# Designing a minibinder against a methyltransferase

The site on this methyltransferase poses a problem of mixed chemistry. Its strands and loops set arginines and acidic residues beside aromatic and aliphatic side chains, so a binder must cover nonpolar surface while accommodating charges of both signs.

Target sequence: MSGQETAREFTSQMAVRRGRWRLYVALLGTTERWPEHSFNRALPVPTFTERADALSALGFELLPGAEWTWTEDSETHGDPSSAVLLIAETRVRSRAGVGA

Starting binder, 93 residues: NREGDLEGIKFDFDPGDAETILLLKRDEDAERLVELARERLAAAGITRPAISLRYSELSGTVNVRLFADADDEADARRAARIFLDAVREVLSQ

The predicted pose of the binder on its target:
């Protein structure tokens, strides 16, 4: 019996560094490169459609009802004078049966 | 208590910038990791590494990010290896 794999859930993040937004999907248990898309710009921030299209091209889709959640972080832990990181996160699942 | 608390690891290299992202389940491990990694990186002569630490309620993980200023890929990978070794030590205890 080969019931197909149930869709796995992953975290996707989008962050900007050195003028470029990058969106990637965290893969657990691997040191291989995570699926990633670069938008090659700092402004404007990638739209929801652009993010969804990037995820789809990587083989993923947002979970039903998922939204993007923003967090802030200091680049250096314990140093509030260090640069601020802006990170958007959401939950995604792999797309099964993607058309060619 | 184990390596099972490591949810994921990512390494990226661009000239002059290297980022390693780690997702951990427990904040106690993350704080200890930051302390140990800073010590090991400094001992290896890697100056001005930035290590961020942030809790994510969405994923239930602690995000730890190493930013290292590296002029070439070998140096960036060396910094990442030192960081990863610190991770393994913390998670093995």
């Amino acid at each position: 019996m080969s019931g197909q794999e149930t869709a796995r859930e992953f975290t996707s993040q989008m962050a900007v560094r050195r003028g470029r937004w990058r969106l990637y999907v965290a893969l657990l248990g691997t040191t291989e490169r995570w699926p990633e898309h670069s938008f090659n710009r700092a402004l404007p921030v990638p739209t929801f459609t652009e993010r969804a299209d990037a995820l789809s091209a990587l083989g993923f889709e947002l979970l039903p009802g998922a939204e993007w959640t923003w967090t802030e972080d200091s680049e250096t832990h314990g140093d509030p004078s260090s640069a601020v990181l802006l990170i958007a996160e959401t939950r995604v699942r792999s797309r099964a049966g993607v058309g060619a | 208590n184990r390596e099972g608390d490591l949810e994921g690891i990512k390494f990226d290299f661009d000239p002059g910038d290297a980022e390693t992202i780690l997702l951990l389940k427990r904040d106690e491990d993350a704080e200890r990791l930051v302390e140990l990694a800073r010590e090991r990186l400094a001992a290896a002569g890697i100056t001005r590494p930035a290590i961020s630490l942030r809790y994510s309620e969405l994923s239930g993980t602690v995000n730890v990010r190493l930013f290292a200023d590296a002029d070439d890929e070998a140096d960036a990978r060396r910094a990442a290896r030192i960081f990863l070794d610190a991770v393994r030590e913390v998670l093995s205890q």

None of these binders was made or assayed, and all structures and binding effects are predictions. Substitutions are always in the binder, and each variant is compared with the reference, the best design so far.

1. Does p.Arg54Phe, replacing a strand 3 arginine that rests against target Asp73, compromise predicted binding? No, it is a large improvement and becomes the reference. Phe54 lies against target Thr71 and Ile87, whose nonpolar groups probably suit a ring better than a charge.

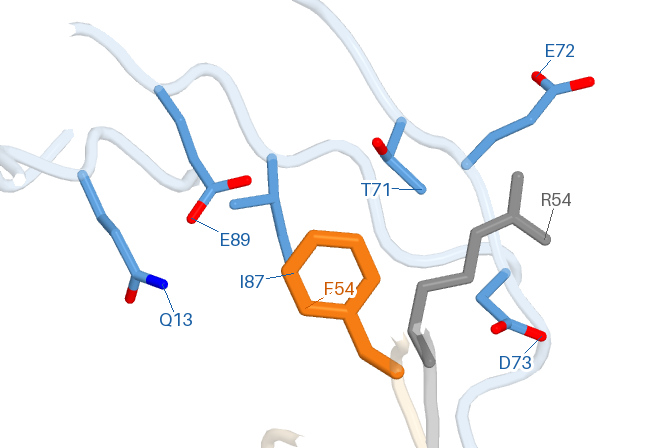
Binder p.Arg54Phe, with the old side chain gray, the new one orange, and target residues including Thr71, Asp73 and Ile87 blue. In every panel, a dashed line is a polar contact in that particular model; the discussion ignores those that don't recur across predictions.

2. In strand 1, binder Lys10 touches target Tyr24 and Trp34 and forms a salt bridge with Glu36, close to Arg22. What is expected of p.Lys10Arg? Binding is likely much impaired. Arginine keeps the same partners, so the contacts do not explain the loss.

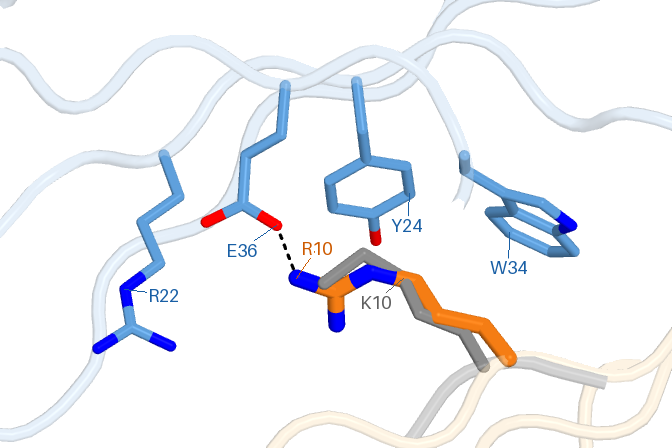
Binder p.Lys10Arg with target Arg22, Tyr24, Trp34 and Glu36.

3. Binder Leu58, in a loop, contacts target Glu89, Thr90 and Arg91, while Phe67 in strand 4 meets target Arg17, Glu75 and Leu85. Tighter or looser binding after p.Lys10Ala/p.Leu58Glu/p.Phe67Tyr? Much looser, as modelled. Ala10 retains only target Trp34 and Glu58 only target Glu89, whereas Tyr67 keeps its neighbours. The lost salt bridge and adjacent acids may both contribute.

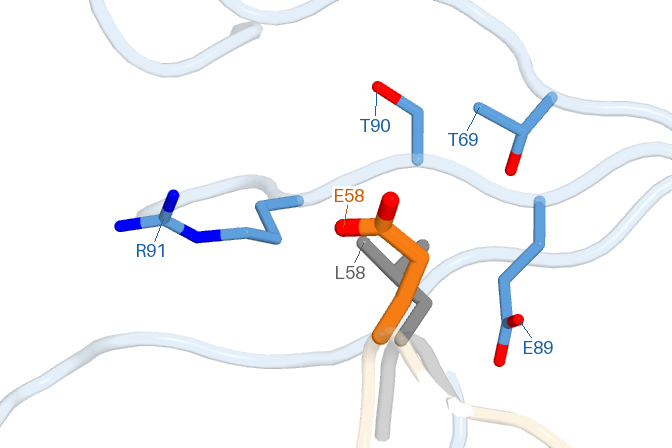
Binder p.Leu58Glu with target Glu89, Thr90 and Arg91.

4. Is the binder stronger, weaker or unchanged with p.Lys10Leu, which replaces the partner of target Glu36? It is predicted to be far weaker. Leucine still touches target Tyr24 and Trp34 but cannot form the salt bridge, suggesting that packing alone is insufficient here.

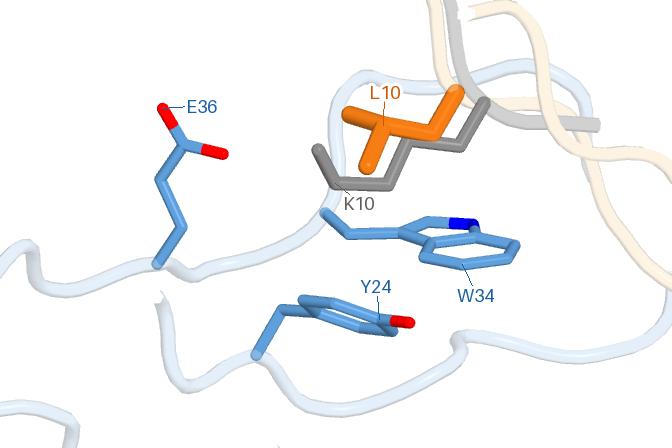
Binder p.Lys10Leu with target Tyr24, Trp34 and Glu36.

5. Binder Glu7, in strand 1, touches target Leu28 and pairs backbones with Gly29. In strand 3, Ala50 meets target Glu75 and Ile51 pairs backbones with target His77. Does p.Glu7Asp/p.Ala50Thr/p.Ile51Leu compromise binding? Yes, severely, in the prediction. Leu51 keeps its backbone bond, but those from binder position 7 to target Gly29 and binder Ser52 to target Glu75 disappear. Disturbed backbone pairing may be responsible.

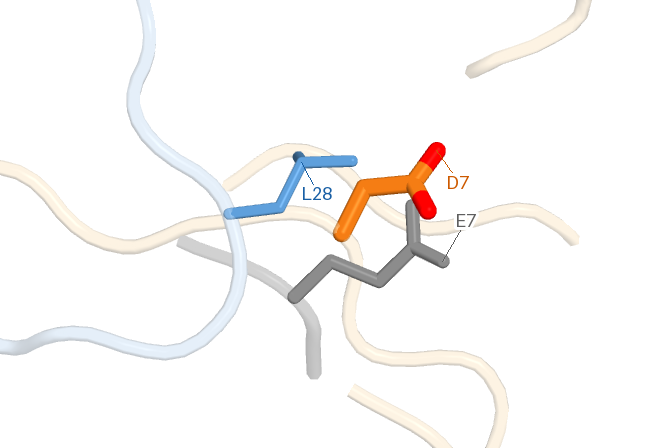
Binder p.Glu7Asp with target Leu28.

6. Binder Arg65, in strand 4, hydrogen-bonds to target Gln13 and Tyr24. What is expected of p.Ala50Phe/p.Phe54Tyr/p.Arg65Leu, which also changes the neighbours of target Glu75, Thr71 and Ile87? Binding is likely greatly impaired. Phe50 stays against target Glu75 and Tyr54 adds hydrogen bonds to target Gln13 and Glu89, but Leu65 only grazes target Leu85. Losing the arginine's bonds, along with binder Ser52's backbone bond, may outweigh the gains.

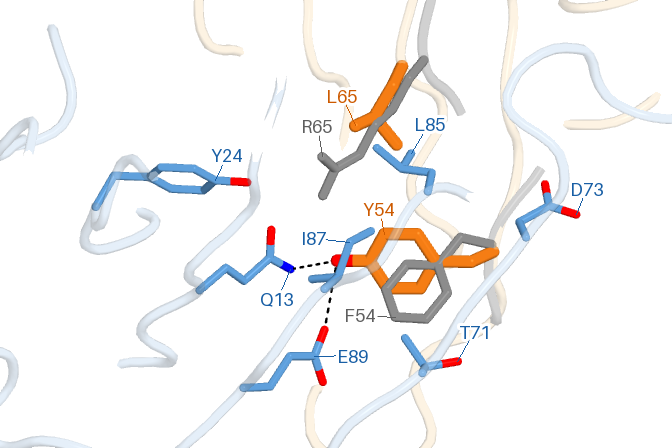
Binder p.Phe54Tyr/p.Arg65Leu with target Gln13, Tyr24, Leu85, Ile87 and Glu89.

7. In helix 1, binder Glu31 hydrogen-bonds to target His77. Tighter or looser after p.Glu31Ser/p.Ala50Tyr/p.Leu58Lys, which also alters the partners of target Glu75 and Glu89 through Arg91? Predicted binding is far looser. Ser31 has no lasting contact, Tyr50 merely brushes the target, and Lys58 shifts to target Thr69. Several backbone hydrogen bonds also vanish, so the damage is probably distributed.

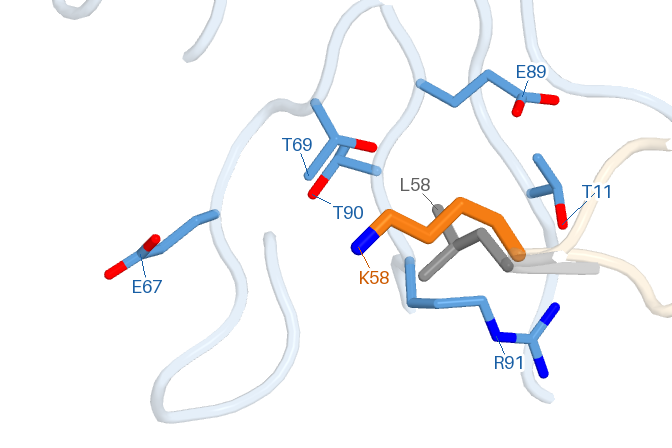
Binder p.Leu58Lys with target Thr69, Glu89, Thr90 and Arg91.

8. Where does p.Phe54Gln, replacing the ring against target Thr71 and Ile87, belong: stronger, weaker or unchanged? Much weaker, by prediction. Glutamine touches both residues and hydrogen-bonds to the threonine, but that apparently cannot replace a broad nonpolar face.

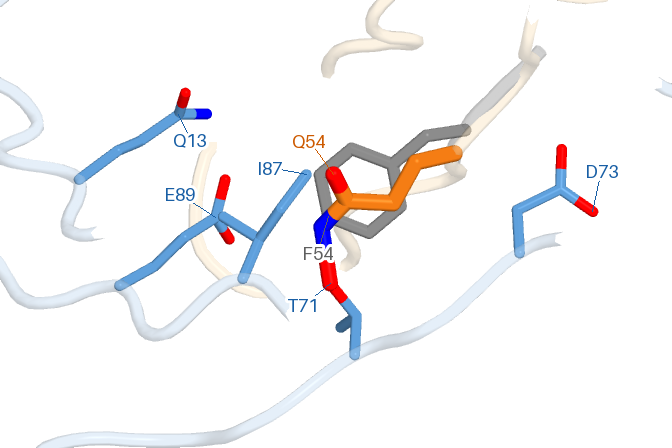
Binder p.Phe54Gln with target Thr71 and Ile87.

9. Binder Ile21, in strand 2, leans on target Tyr24. Does p.Ile21Val compromise binding? Yes, the computed binding is weaker. Valine loses that contact and only skims target Trp34, probably because it is a carbon shorter.

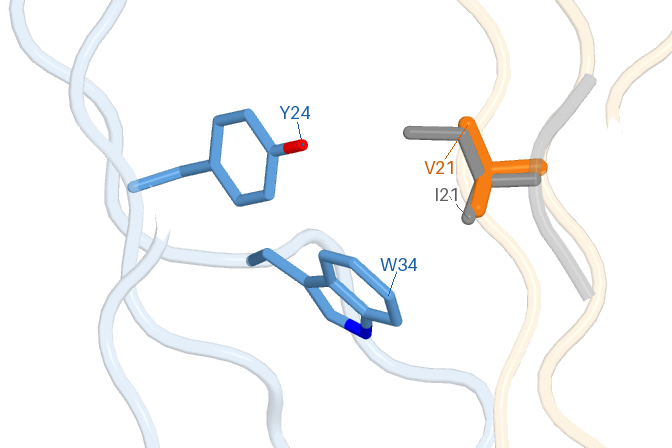
Binder p.Ile21Val with target Tyr24 and Trp34.

10. Binder Gly8 hardly reaches target Leu28 and Trp34, Lys10 pairs with target Glu36, and Asp17 in strand 2 pairs with target Arg17 while touching Arg18. What is expected of p.Gly8Ala/p.Lys10His/p.Asp17Glu? Binding is likely impaired. Ala8 packs more fully, His10 bonds to target Trp34's backbone, and Glu17 pairs with both arginines. These gains may not repay losing the bridge to target Glu36 and binder Arg65's bond to target Tyr24.

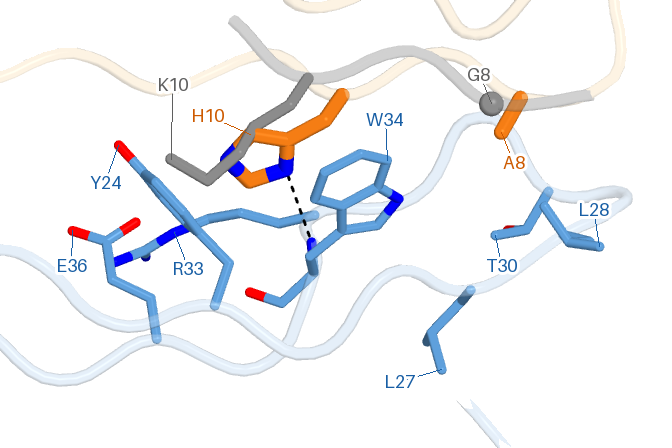
Binder p.Gly8Ala/p.Lys10His with target Tyr24, Leu28, Trp34 and Glu36.

11. Binder Ile9, in strand 1, makes only glancing contact with target Trp34. Tighter or looser after p.Ile9Ala? Neither, really, as modelled, and the reference keeps isoleucine. Ala9 makes a backbone hydrogen bond to that tryptophan, suggesting that the larger side chain adds little.

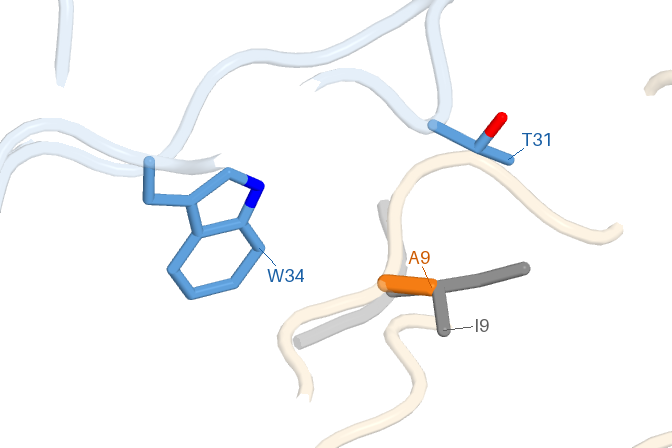
Binder p.Ile9Ala with target Thr31 and Trp34.

12. Binder Ile51 pairs backbones with target His77, Ser56 in strand 3 bonds to target Glu89, and Phe67 covers target Arg17, Glu75 and Leu85. Is p.Ile51Val/p.Ser56Asn/p.Phe67Ile stronger, weaker or unchanged? Far weaker in predicted binding. Val51 and Asn56 preserve their bonds, but Ile67 scarcely reaches target Arg17, and contacts with target Arg18 and Arg20 are lost elsewhere. The missing ring is a plausible cause, though its effect is not isolated.

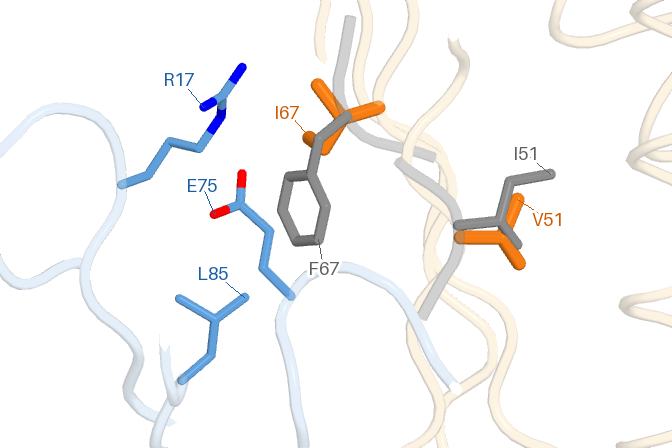
Binder p.Ile51Val/p.Phe67Ile with target Arg17, Glu75 and Leu85.

13. Does p.Asp17Ile, replacing the acid paired with target Arg17, compromise binding? Yes, it is predicted to. Isoleucine still touches target Arg18, but the salt bridge goes, as does binder Gly16's backbone bond to that residue. This basic patch probably prefers an acid.

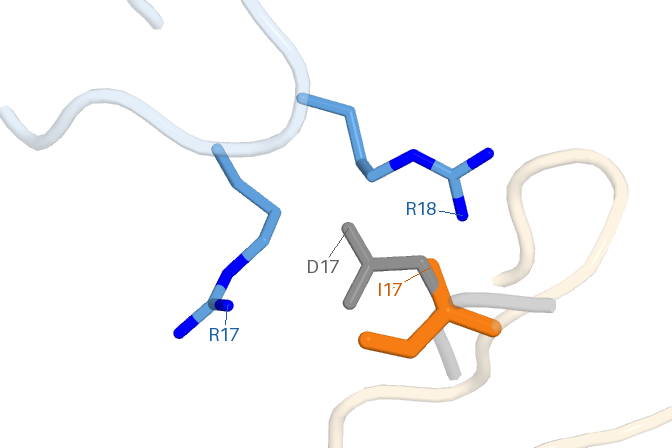
Binder p.Asp17Ile with target Arg17 and Arg18.

14. Binder Glu7 touches target Leu28, Glu31 bonds to target His77, and Phe54 covers target Thr71 and Ile87. What is expected of p.Glu7Lys/p.Glu31Phe/p.Phe54Leu? Binding is likely much impaired. Lys7 keeps only its backbone bond, Phe31 loses the hydrogen bond, and Leu54 contacts target Thr71, Asp73 and Ile87. Either lost contact, or the missing ring at 54, could matter.

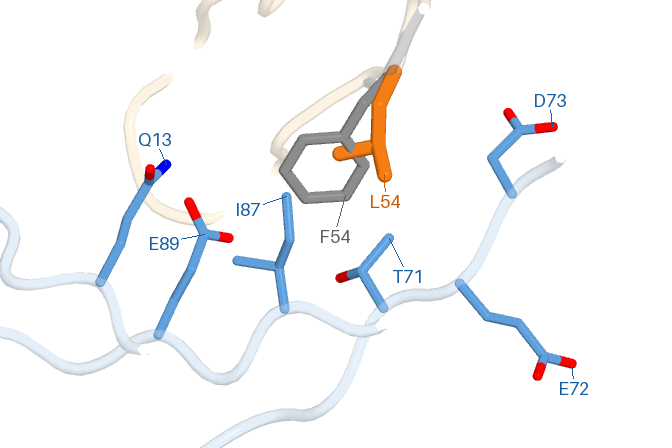
Binder p.Phe54Leu with target Thr71, Asp73 and Ile87.

15. Binder Asp12, in strand 1, forms a salt bridge with target Arg22 and lies near target Glu36. Tighter or looser after p.Asp12Arg? Tighter, by prediction, and this becomes the reference. Arg12 lies against target Arg22 despite their like charges, and binder Asp14 loses its bridge to target Arg20. Relief of repulsion from target Glu36 may outweigh these costs.

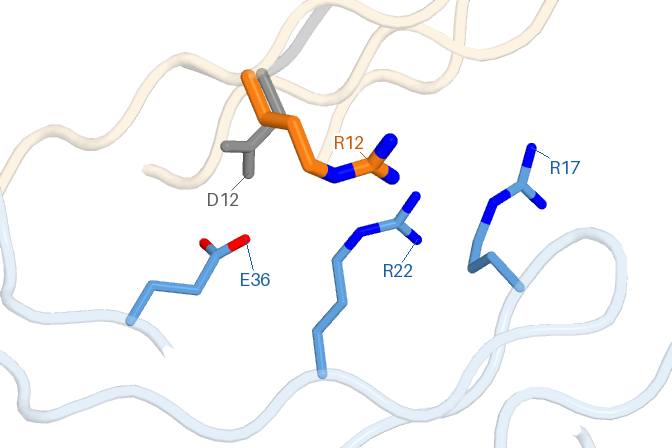
Binder p.Asp12Arg with target Arg17, Arg22 and Glu36.

16. Binder Glu7 meets target Leu28 and Gly29, Lys10 meets target Tyr24, Trp34 and Glu36, and Pro15, in a binder loop, has no steady partner. Is p.Glu7Leu/p.Lys10Arg/p.Pro15Asp stronger, weaker or unchanged? It is a stronger predicted binder, and all three substitutions are kept. Leu7 retains the backbone bond and Arg10 the lysine's partners. Asp15 adds a backbone bond to target Arg18 and a salt bridge to target Arg20, while binder Asp14 and Asp17 gain bridges to these arginines. This network may explain the gain, but no substitution can be credited separately, and p.Lys10Arg alone fares poorly in the earlier background.

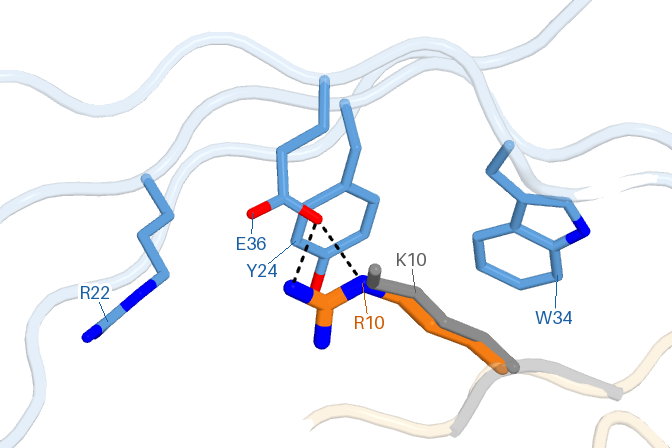
Binder p.Lys10Arg with target Arg22, Tyr24, Trp34 and Glu36.

The best design carries p.Glu7Leu/p.Lys10Arg/p.Asp12Arg/p.Pro15Asp/p.Arg54Phe. Its interface is modelled with confidence, and its predicted binding is far better than that of the starting binder.

Final sequence: NREGDLLGIRFRFDDGDAETILLLKRDEDAERLVELARERLAAAGITRPAISLFYSELSGTVNVRLFADADDEADARRAARIFLDAVREVLSQ

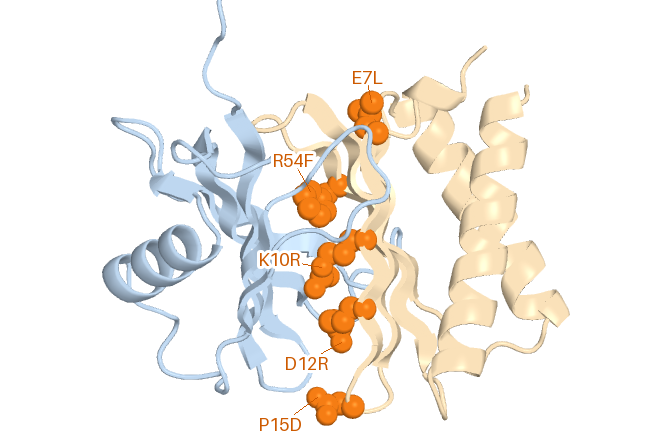
The final complex, with the target pale blue, the binder pale orange, and side chains that differ from the start as orange spheres.

The predictions most clearly favor phenylalanine at binder position 54, against target Thr71 and Ile87. They also favor acids at binder positions 14, 15 and 17 facing the target's arginine cluster, isoleucine at 21 reaching target Tyr24, and arginine over aspartate at 12. Binder position 10 appears to need a positive side chain spanning target Tyr24, Trp34 and Glu36, although lysine and arginine are not freely interchangeable. Position 9 tolerates alanine.

Combined substitutions suggest, less certainly, keeping binder Glu31, Leu58, Arg65 and Phe67, a small residue at 50, and the backbone pairing with target Gly29, Glu75 and His77. The predictions disfavor glutamine or arginine at binder position 54, shortening 21, and removing the charge at 10 or 17.